The target is a bacterial ribosomal subunit interface protein.

Target sequence: MQIQINTDSNIDSGDKLIRHVEEEIASTLERFSDQVVSIEAHLSDQNAGKGGSGDKRCVLQARPTGQQPVAVTHNAATIDDACRGAAESMAHLLASRFGRLHETKGGDSIRHPHKDHPRTN

Starting nanobody, numbered sequentially along the chain: QVQLVESGGGLVQAGGSLRLSCAASGSSVEGHIMGWYRQAPGKQRELVAAITNYDYEDYADSVKGRFTISRDNAKNTVYLQMNSLKPGDTAVYYCNLIELGRYPVKDYWGQGTQVTVSS

In silico complex, binder last:
């Protein structure tokens, strides 16, 4: 799954911000990596030069293998919150579209009630 | 060329209702993100409602329960049903289309329609 971050001209696109946003999106959507070829994020400031509630926007577009793109949008006060909200919305949308994307028929290994279950790679 | 034409604005009493329409041409409302934004004089543009290409709906907290976004793919039109209108809803309302499947993602905006809510 490839992730690309694009910014409007009024967003400072420093390497640290881009890396952080990419990592957050990747972490949130990793479970869909077998079903999704790419994710594109578009970051913008909806209120150029003046702060306000919901003035940053993140649009996420996911390209499922051989399917029409799916997308979400989220507005927030900061770029980080806009991206986090969009990634969560995309996770909900993709979960609904694909059902249980981790192909564990029976489903009990992930939903095991035992909290001390060791994490395996 | 993508064009968005808003209609249905006007003057309405507080507590009343309006239905805004956004007719699209040059692109489909199906398969894209459609949204309504508003801007009051001296204020910043804000999101009101959005509907995704899978009919997931998102609303500003200030309009939840009063406004409903919907899409008619056959008419290539998006609607905003506005109920229980308040003077604070007075603004120019803009239709937005976010075109998916394109790099970079492209926004299109209508010219806006005025909504005025009198007390």

All structures and binding outcomes here were computed from predicted complexes, and none was measured.

The first variant paired R102Q with D107Q in CDR3 and was expected to be a weaker binder than the starting design, which served as the reference. The binder's Asp107 had formed a salt bridge with target Arg57, while Arg102 only grazed target Glu40, Gln61 and Arg63. The variant could not be placed reliably. Losing the salt bridge was a plausible cause, though neither substitution was tested alone.

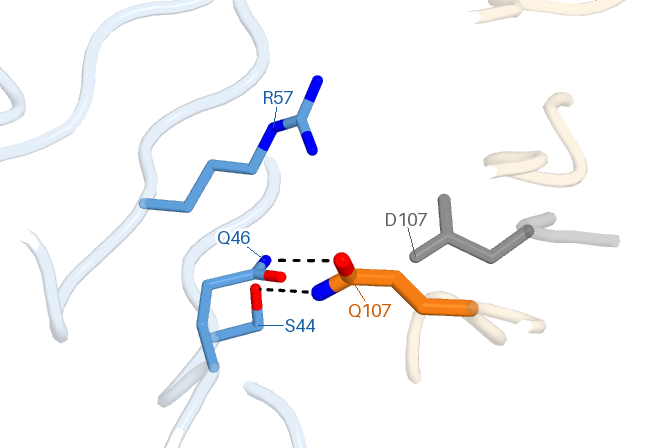
D107Q near target Ser44, Gln46 and Arg57, with the old side chain gray, the new one orange and target residues blue. In every panel, a dashed line is a polar contact in that particular model; the discussion ignores those that don't recur across predictions.

V105A, also in CDR3, was computed to be unfavorable. Valine had rested against His42 on a target strand, and with alanine the binding mode became uncertain. A lone methyl group probably covered too little of the histidine ring.

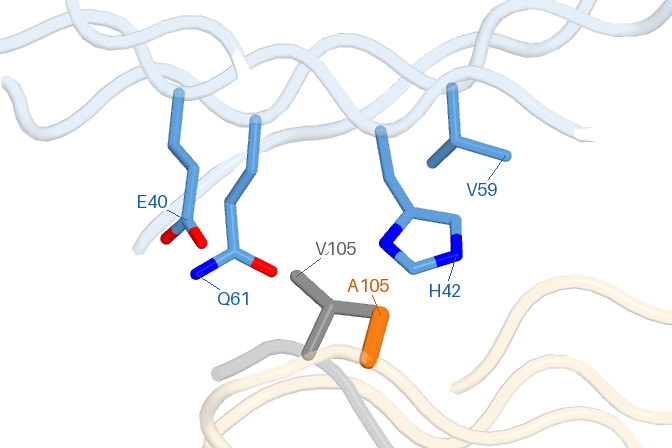
V105A with target Glu40, His42, Val59 and Gln61.

D107Y made the nanobody less likely to bind, by the model. Tyrosine could not replace aspartate's charge pairing with target Arg57, and no dependable complex emerged. This single substitution strengthened the case for an acidic side chain here.

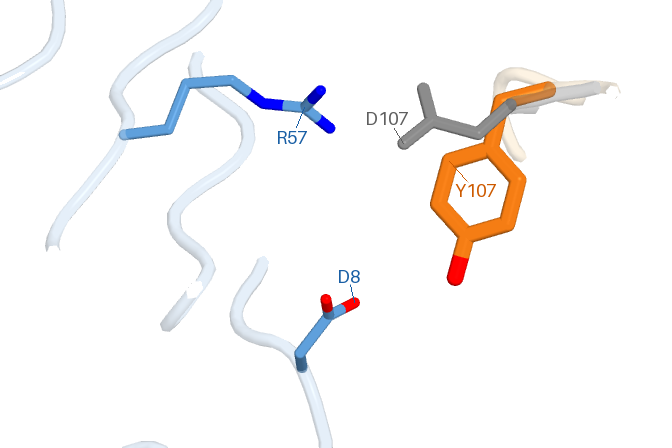
D107Y laid onto the reference pose, with target Asp8 and Arg57.

With I98N in CDR3, a weaker binder was expected. Isoleucine had lain against target Arg57 and Val59, whereas the asparagine variant found no convincing placement. A polar amide was presumably a poor partner for valine and the hydrocarbon stem of arginine.

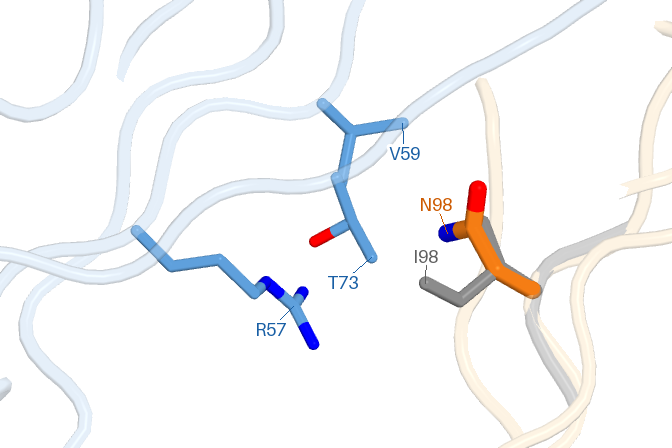
I98N laid onto the reference pose, with target Arg57, Val59 and Thr73.

In CDR2, Y54R was computed to be unfavorable. Tyrosine had touched target Val70 and Leu93, a nonpolar patch where a strand meets a helix. The arginine variant's position was uncertain, perhaps because this patch offered nothing to compensate a positive charge.

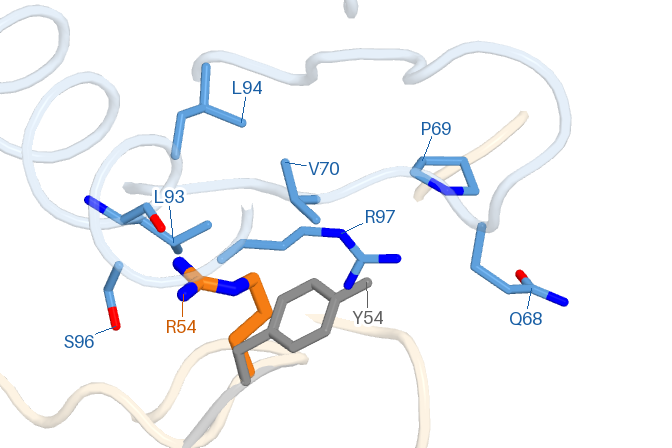
Y54R laid onto the reference pose, with target residues including Val70, Leu93 and Arg97.

Combining N53L in CDR2 with Y103G in CDR3 left predicted binding about the same. The binder's Asn53 had hydrogen-bonded to the backbone of target Pro69 and Ala71, but leucine merely brushed that stretch. Binder Thr52 gained a hydrogen bond to the Ala71 backbone, possibly compensating. At position 103, faint contacts with target Asn6 and Glu40 gave way to an equally faint one with His42. Neither substitution was kept.

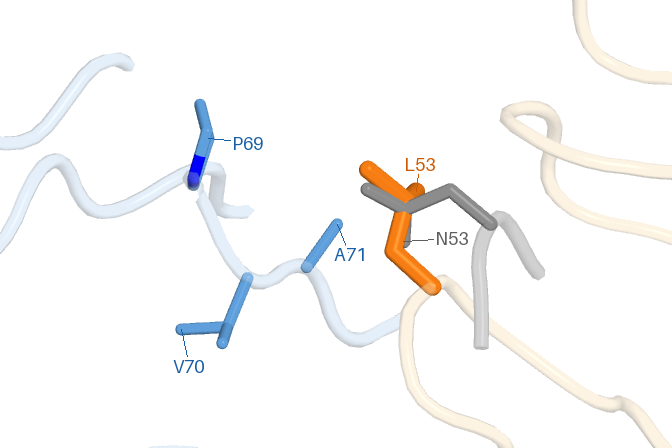
N53L beside target Pro69, Val70 and Ala71.

A variant carrying Y54L and I98W was less likely to bind, by the model. The original side chains had covered target Val70 and Leu93, and Arg57 and Val59, respectively, and no trustworthy arrangement replaced those contacts. Both replacements were hydrophobic, so shape may have mattered, particularly tryptophan's bulk, but their effects could not be separated.

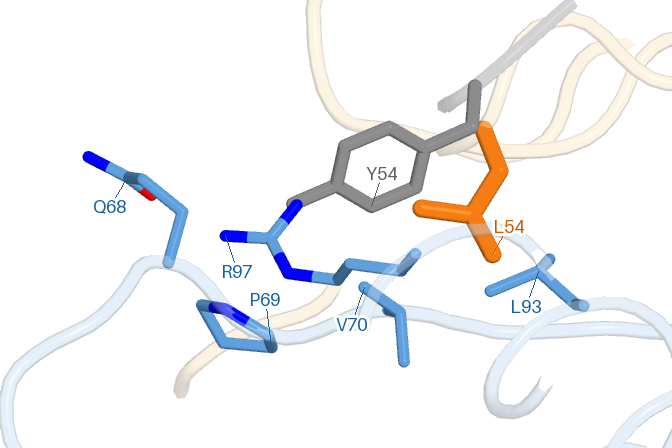
Y54L laid onto the reference pose, with target residues including Val70 and Leu93.

L100S in CDR3 was expected to weaken binding. Leucine had spanned Gln61 and Ala71 on the target's strands, and serine left the complex poorly defined. The small, polar side chain probably could not cover the same surface.

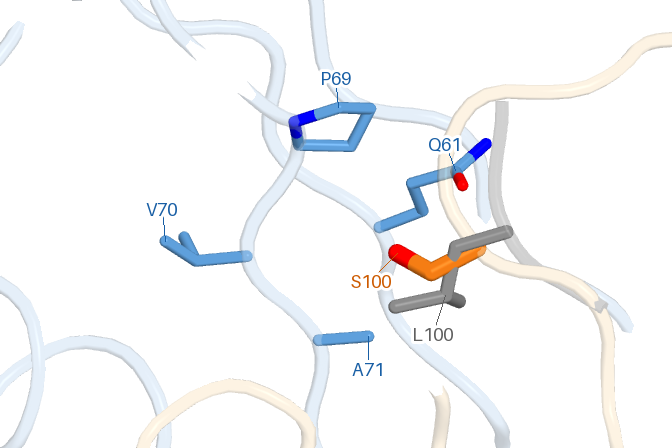
L100S laid onto the reference pose, with target Gln61, Pro69, Val70 and Ala71.

Together, G101A and D107T in CDR3 were computed to be unfavorable. The backbone of binder Gly101 had hydrogen-bonded to target Gln61, and Asp107 had paired with Arg57. No reliable complex was found. Alanine may have restricted the loop, but losing the acid could have sufficed, as every replacement of Asp107 accompanied a poorer prediction.

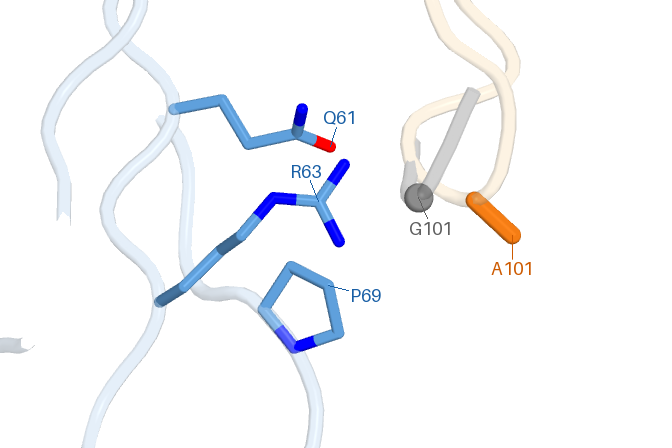
G101A laid onto the reference pose, with target Gln61, Arg63 and Pro69.

Y54V was expected to give a stronger binder and became the new reference. Valine kept tyrosine's contact with target Val70, although in this structure it did not reach Leu93. The contacts alone did not explain the gain, but a compact, branched side chain may have sat more easily on this nonpolar patch.

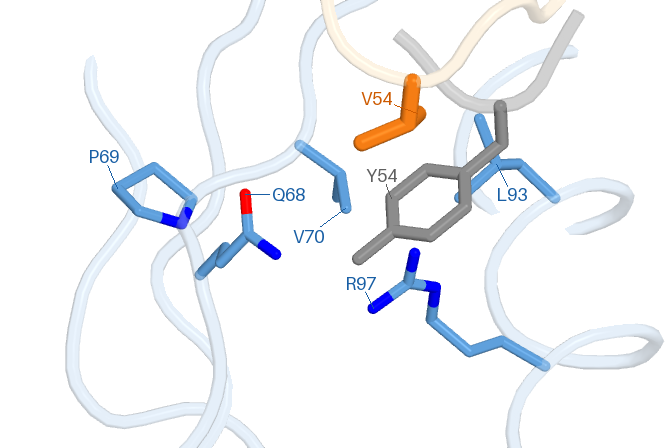
Y54V with target residues including Pro69, Val70 and Leu93.

On that background, D58E in CDR2 was computed to be roughly neutral and was not retained. Aspartate had only skimmed target Thr73 and His74, while the longer glutamate formed hydrogen bonds with His74 and Ser89. Such bonds may do little more than repay the cost of displacing water.

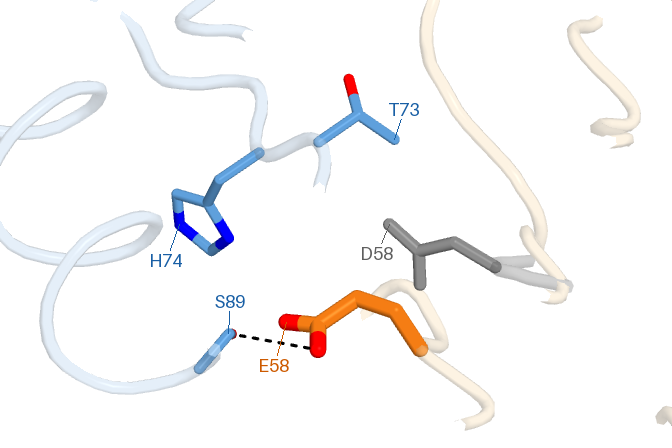
D58E with target Thr73, His74 and Ser89.

I33K in CDR1 with N53D in CDR2 made the nanobody far less likely to bind, by the model. Isoleucine had sat against target Ala71 and Thr73, while asparagine touched Val70 and hydrogen-bonded to the backbone of Pro69 and Ala71. The variant had no credible placement. Both substitutions brought charge to an uncharged stretch, and aspartate also lacked asparagine's hydrogen-bond donor, so either could have been responsible.

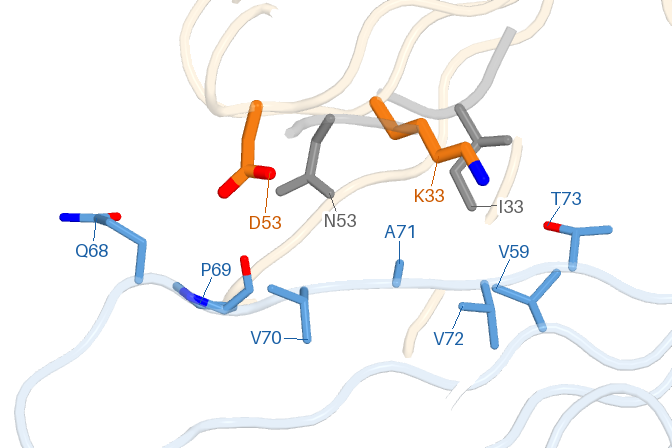
I33K and N53D with target residues including Pro69, Val70, Ala71 and Thr73.

The CDR3 pair Y103G and V105I was computed to be favorable, and both joined Val54 in the reference. Position 103 exchanged a glancing contact with target Asn6 for light ones with Glu40 and His42, and isoleucine preserved valine's contact with His42. Binder Arg102 also came near the similarly charged target Arg63, without preventing the gain. Given the earlier alanine result, extra nonpolar bulk at 105 may have helped, although glycine's flexibility could also have contributed.

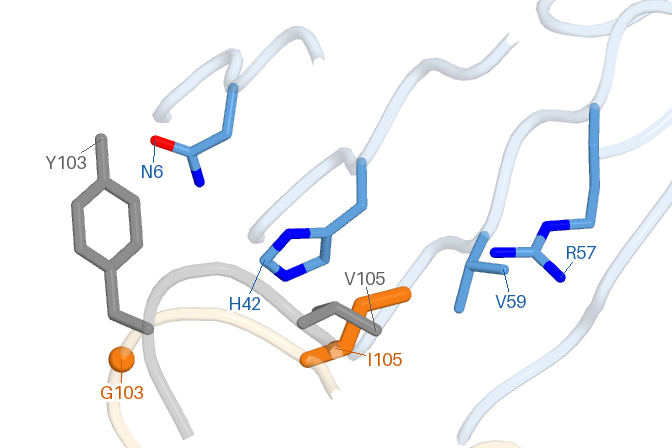
Y103G and V105I with target Asn6, His42, Arg57 and Val59.

T52N and N53Q in CDR2 were expected to yield a weaker binder. Both positions kept their hydrogen bonds to the target backbone, and glutamine added a contact with Val70. However, asparagine lost threonine's close fit against target Ala71 and Val72. Elsewhere, binder Tyr56 lost contact with target Ser89, while Ile33 gained one with Val72. Preserving hydrogen bonds was apparently insufficient when the surrounding fit changed.

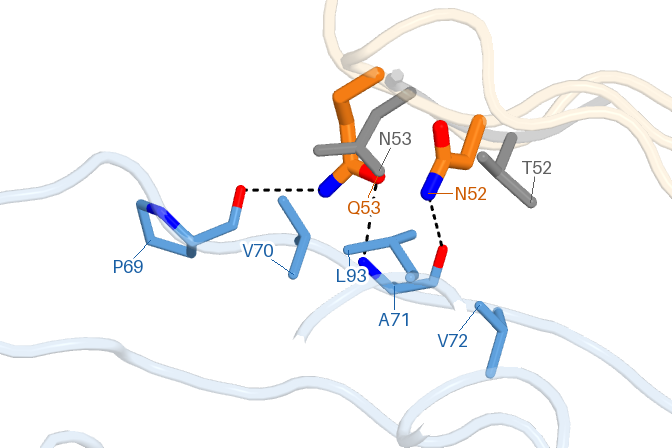
T52N and N53Q with target Pro69, Val70, Ala71, Val72 and Leu93.

With P104F in CDR3, the nanobody was more likely to bind, by the model, and this variant became the reference. Proline had grazed target His42, and phenylalanine made only slight contact with His42 and Glu40. The neighboring binder Gly103, however, gained a hydrogen bond from its backbone to Glu40. The benefit may therefore have come from releasing proline's constraint on the loop.

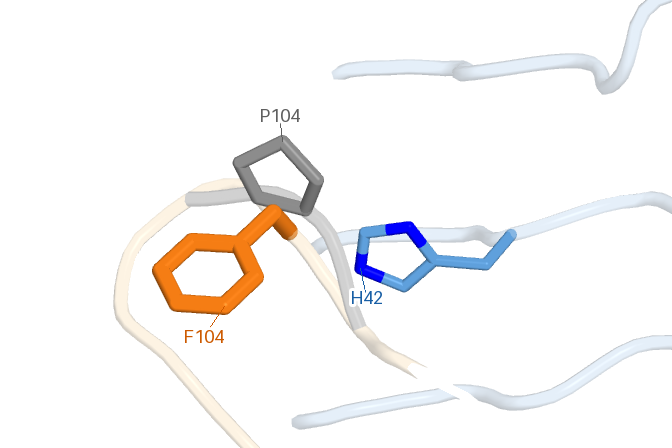
P104F beside target His42.

For R102Y, predicted binding was essentially unchanged, and the reference kept arginine. Tyrosine maintained the contact with target Arg63 while removing the close approach of two positive charges. That repulsion was perhaps mild, or offset by the nearby target Glu40.

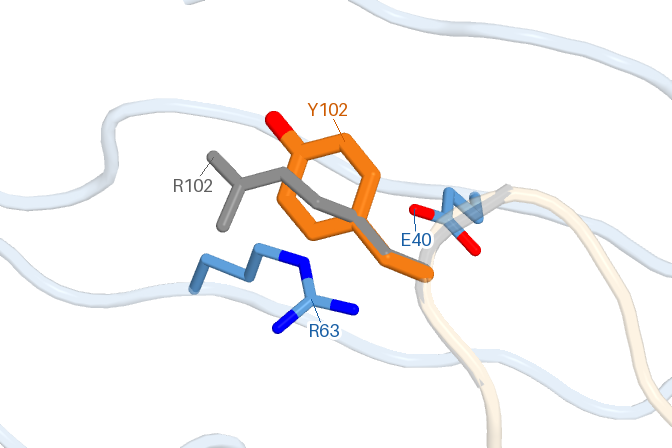
R102Y with target Glu40 and Arg63.

I33L in CDR1 together with V54M in CDR2 was computed to be unfavorable. Leucine kept the contact with target Thr73 but traded Ala71 for Val72, while methionine touched Val70 and Leu93, as valine did in this reference. Binder Leu100 gained contacts with target Val59 and Gln61. Against this, binder Arg45 and Thr52 lost hydrogen bonds to the backbone of target Gln46 and Ala71, respectively, and binder Ile98 left Arg57. These scattered changes suggested a shifted fit that could not be assigned to either substitution.

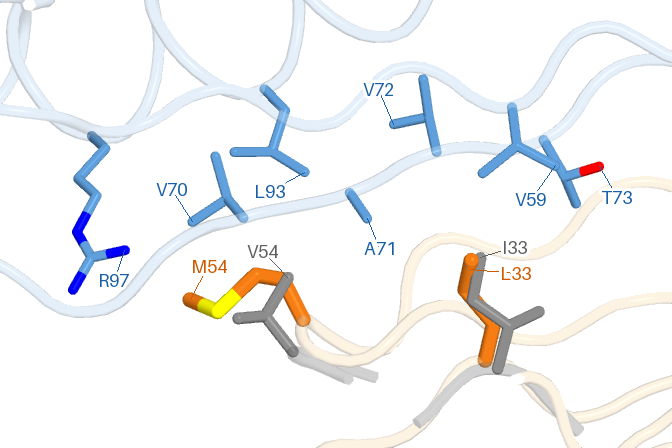
I33L and V54M with target residues including Val70, Ala71, Val72, Thr73 and Leu93.

The best design overall carried Y54V, Y103G, P104F and V105I. It was expected to be a far stronger binder than the starting nanobody, and its interface was predicted with confidence.

Final sequence: QVQLVESGGGLVQAGGSLRLSCAASGSSVEGHIMGWYRQAPGKQRELVAAITNVDYEDYADSVKGRFTISRDNAKNTVYLQMNSLKPGDTAVYYCNLIELGRGFIKDYWGQGTQVTVSS

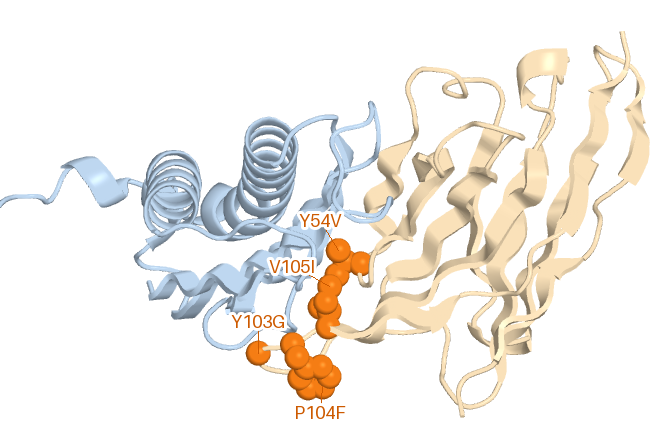
The final complex, with the target pale blue, the binder pale orange and side chains that differ from the start as orange spheres.

The predictions favored a binder that covered the target's strands with well-fitted nonpolar side chains: Ile33 on target Ala71 and Thr73, Ile98 on Arg57, Leu100 on Ala71, and Ile105 on His42 and Val59. Compact Val54 suited target Val70 and Leu93, with binder Tyr56 alongside on Ser89 and Leu93.

The favored polar anchors were an acid at binder position 107 for target Arg57, and Thr52 and Asn53 bonding to the target backbone at Ala71, with Asn53 also reaching Pro69. In CDR3, the backbones of Gly101 and Gly103 engaged target Gln61 and Glu40, and phenylalanine was preferred to proline at 104. Framework residues Gln44, Arg45 and Leu47 added contacts around target Gln46, Asn47, Asp55 and Asn75, but were never varied.

The predictions argued against removing the charge at 107, placing small or polar residues at 98, 100 or 105, and introducing arginine at 54 or charges at 33 and 53 together. Extra hydrogen bonds from 58 and removal of the charge at 102 brought no computed benefit.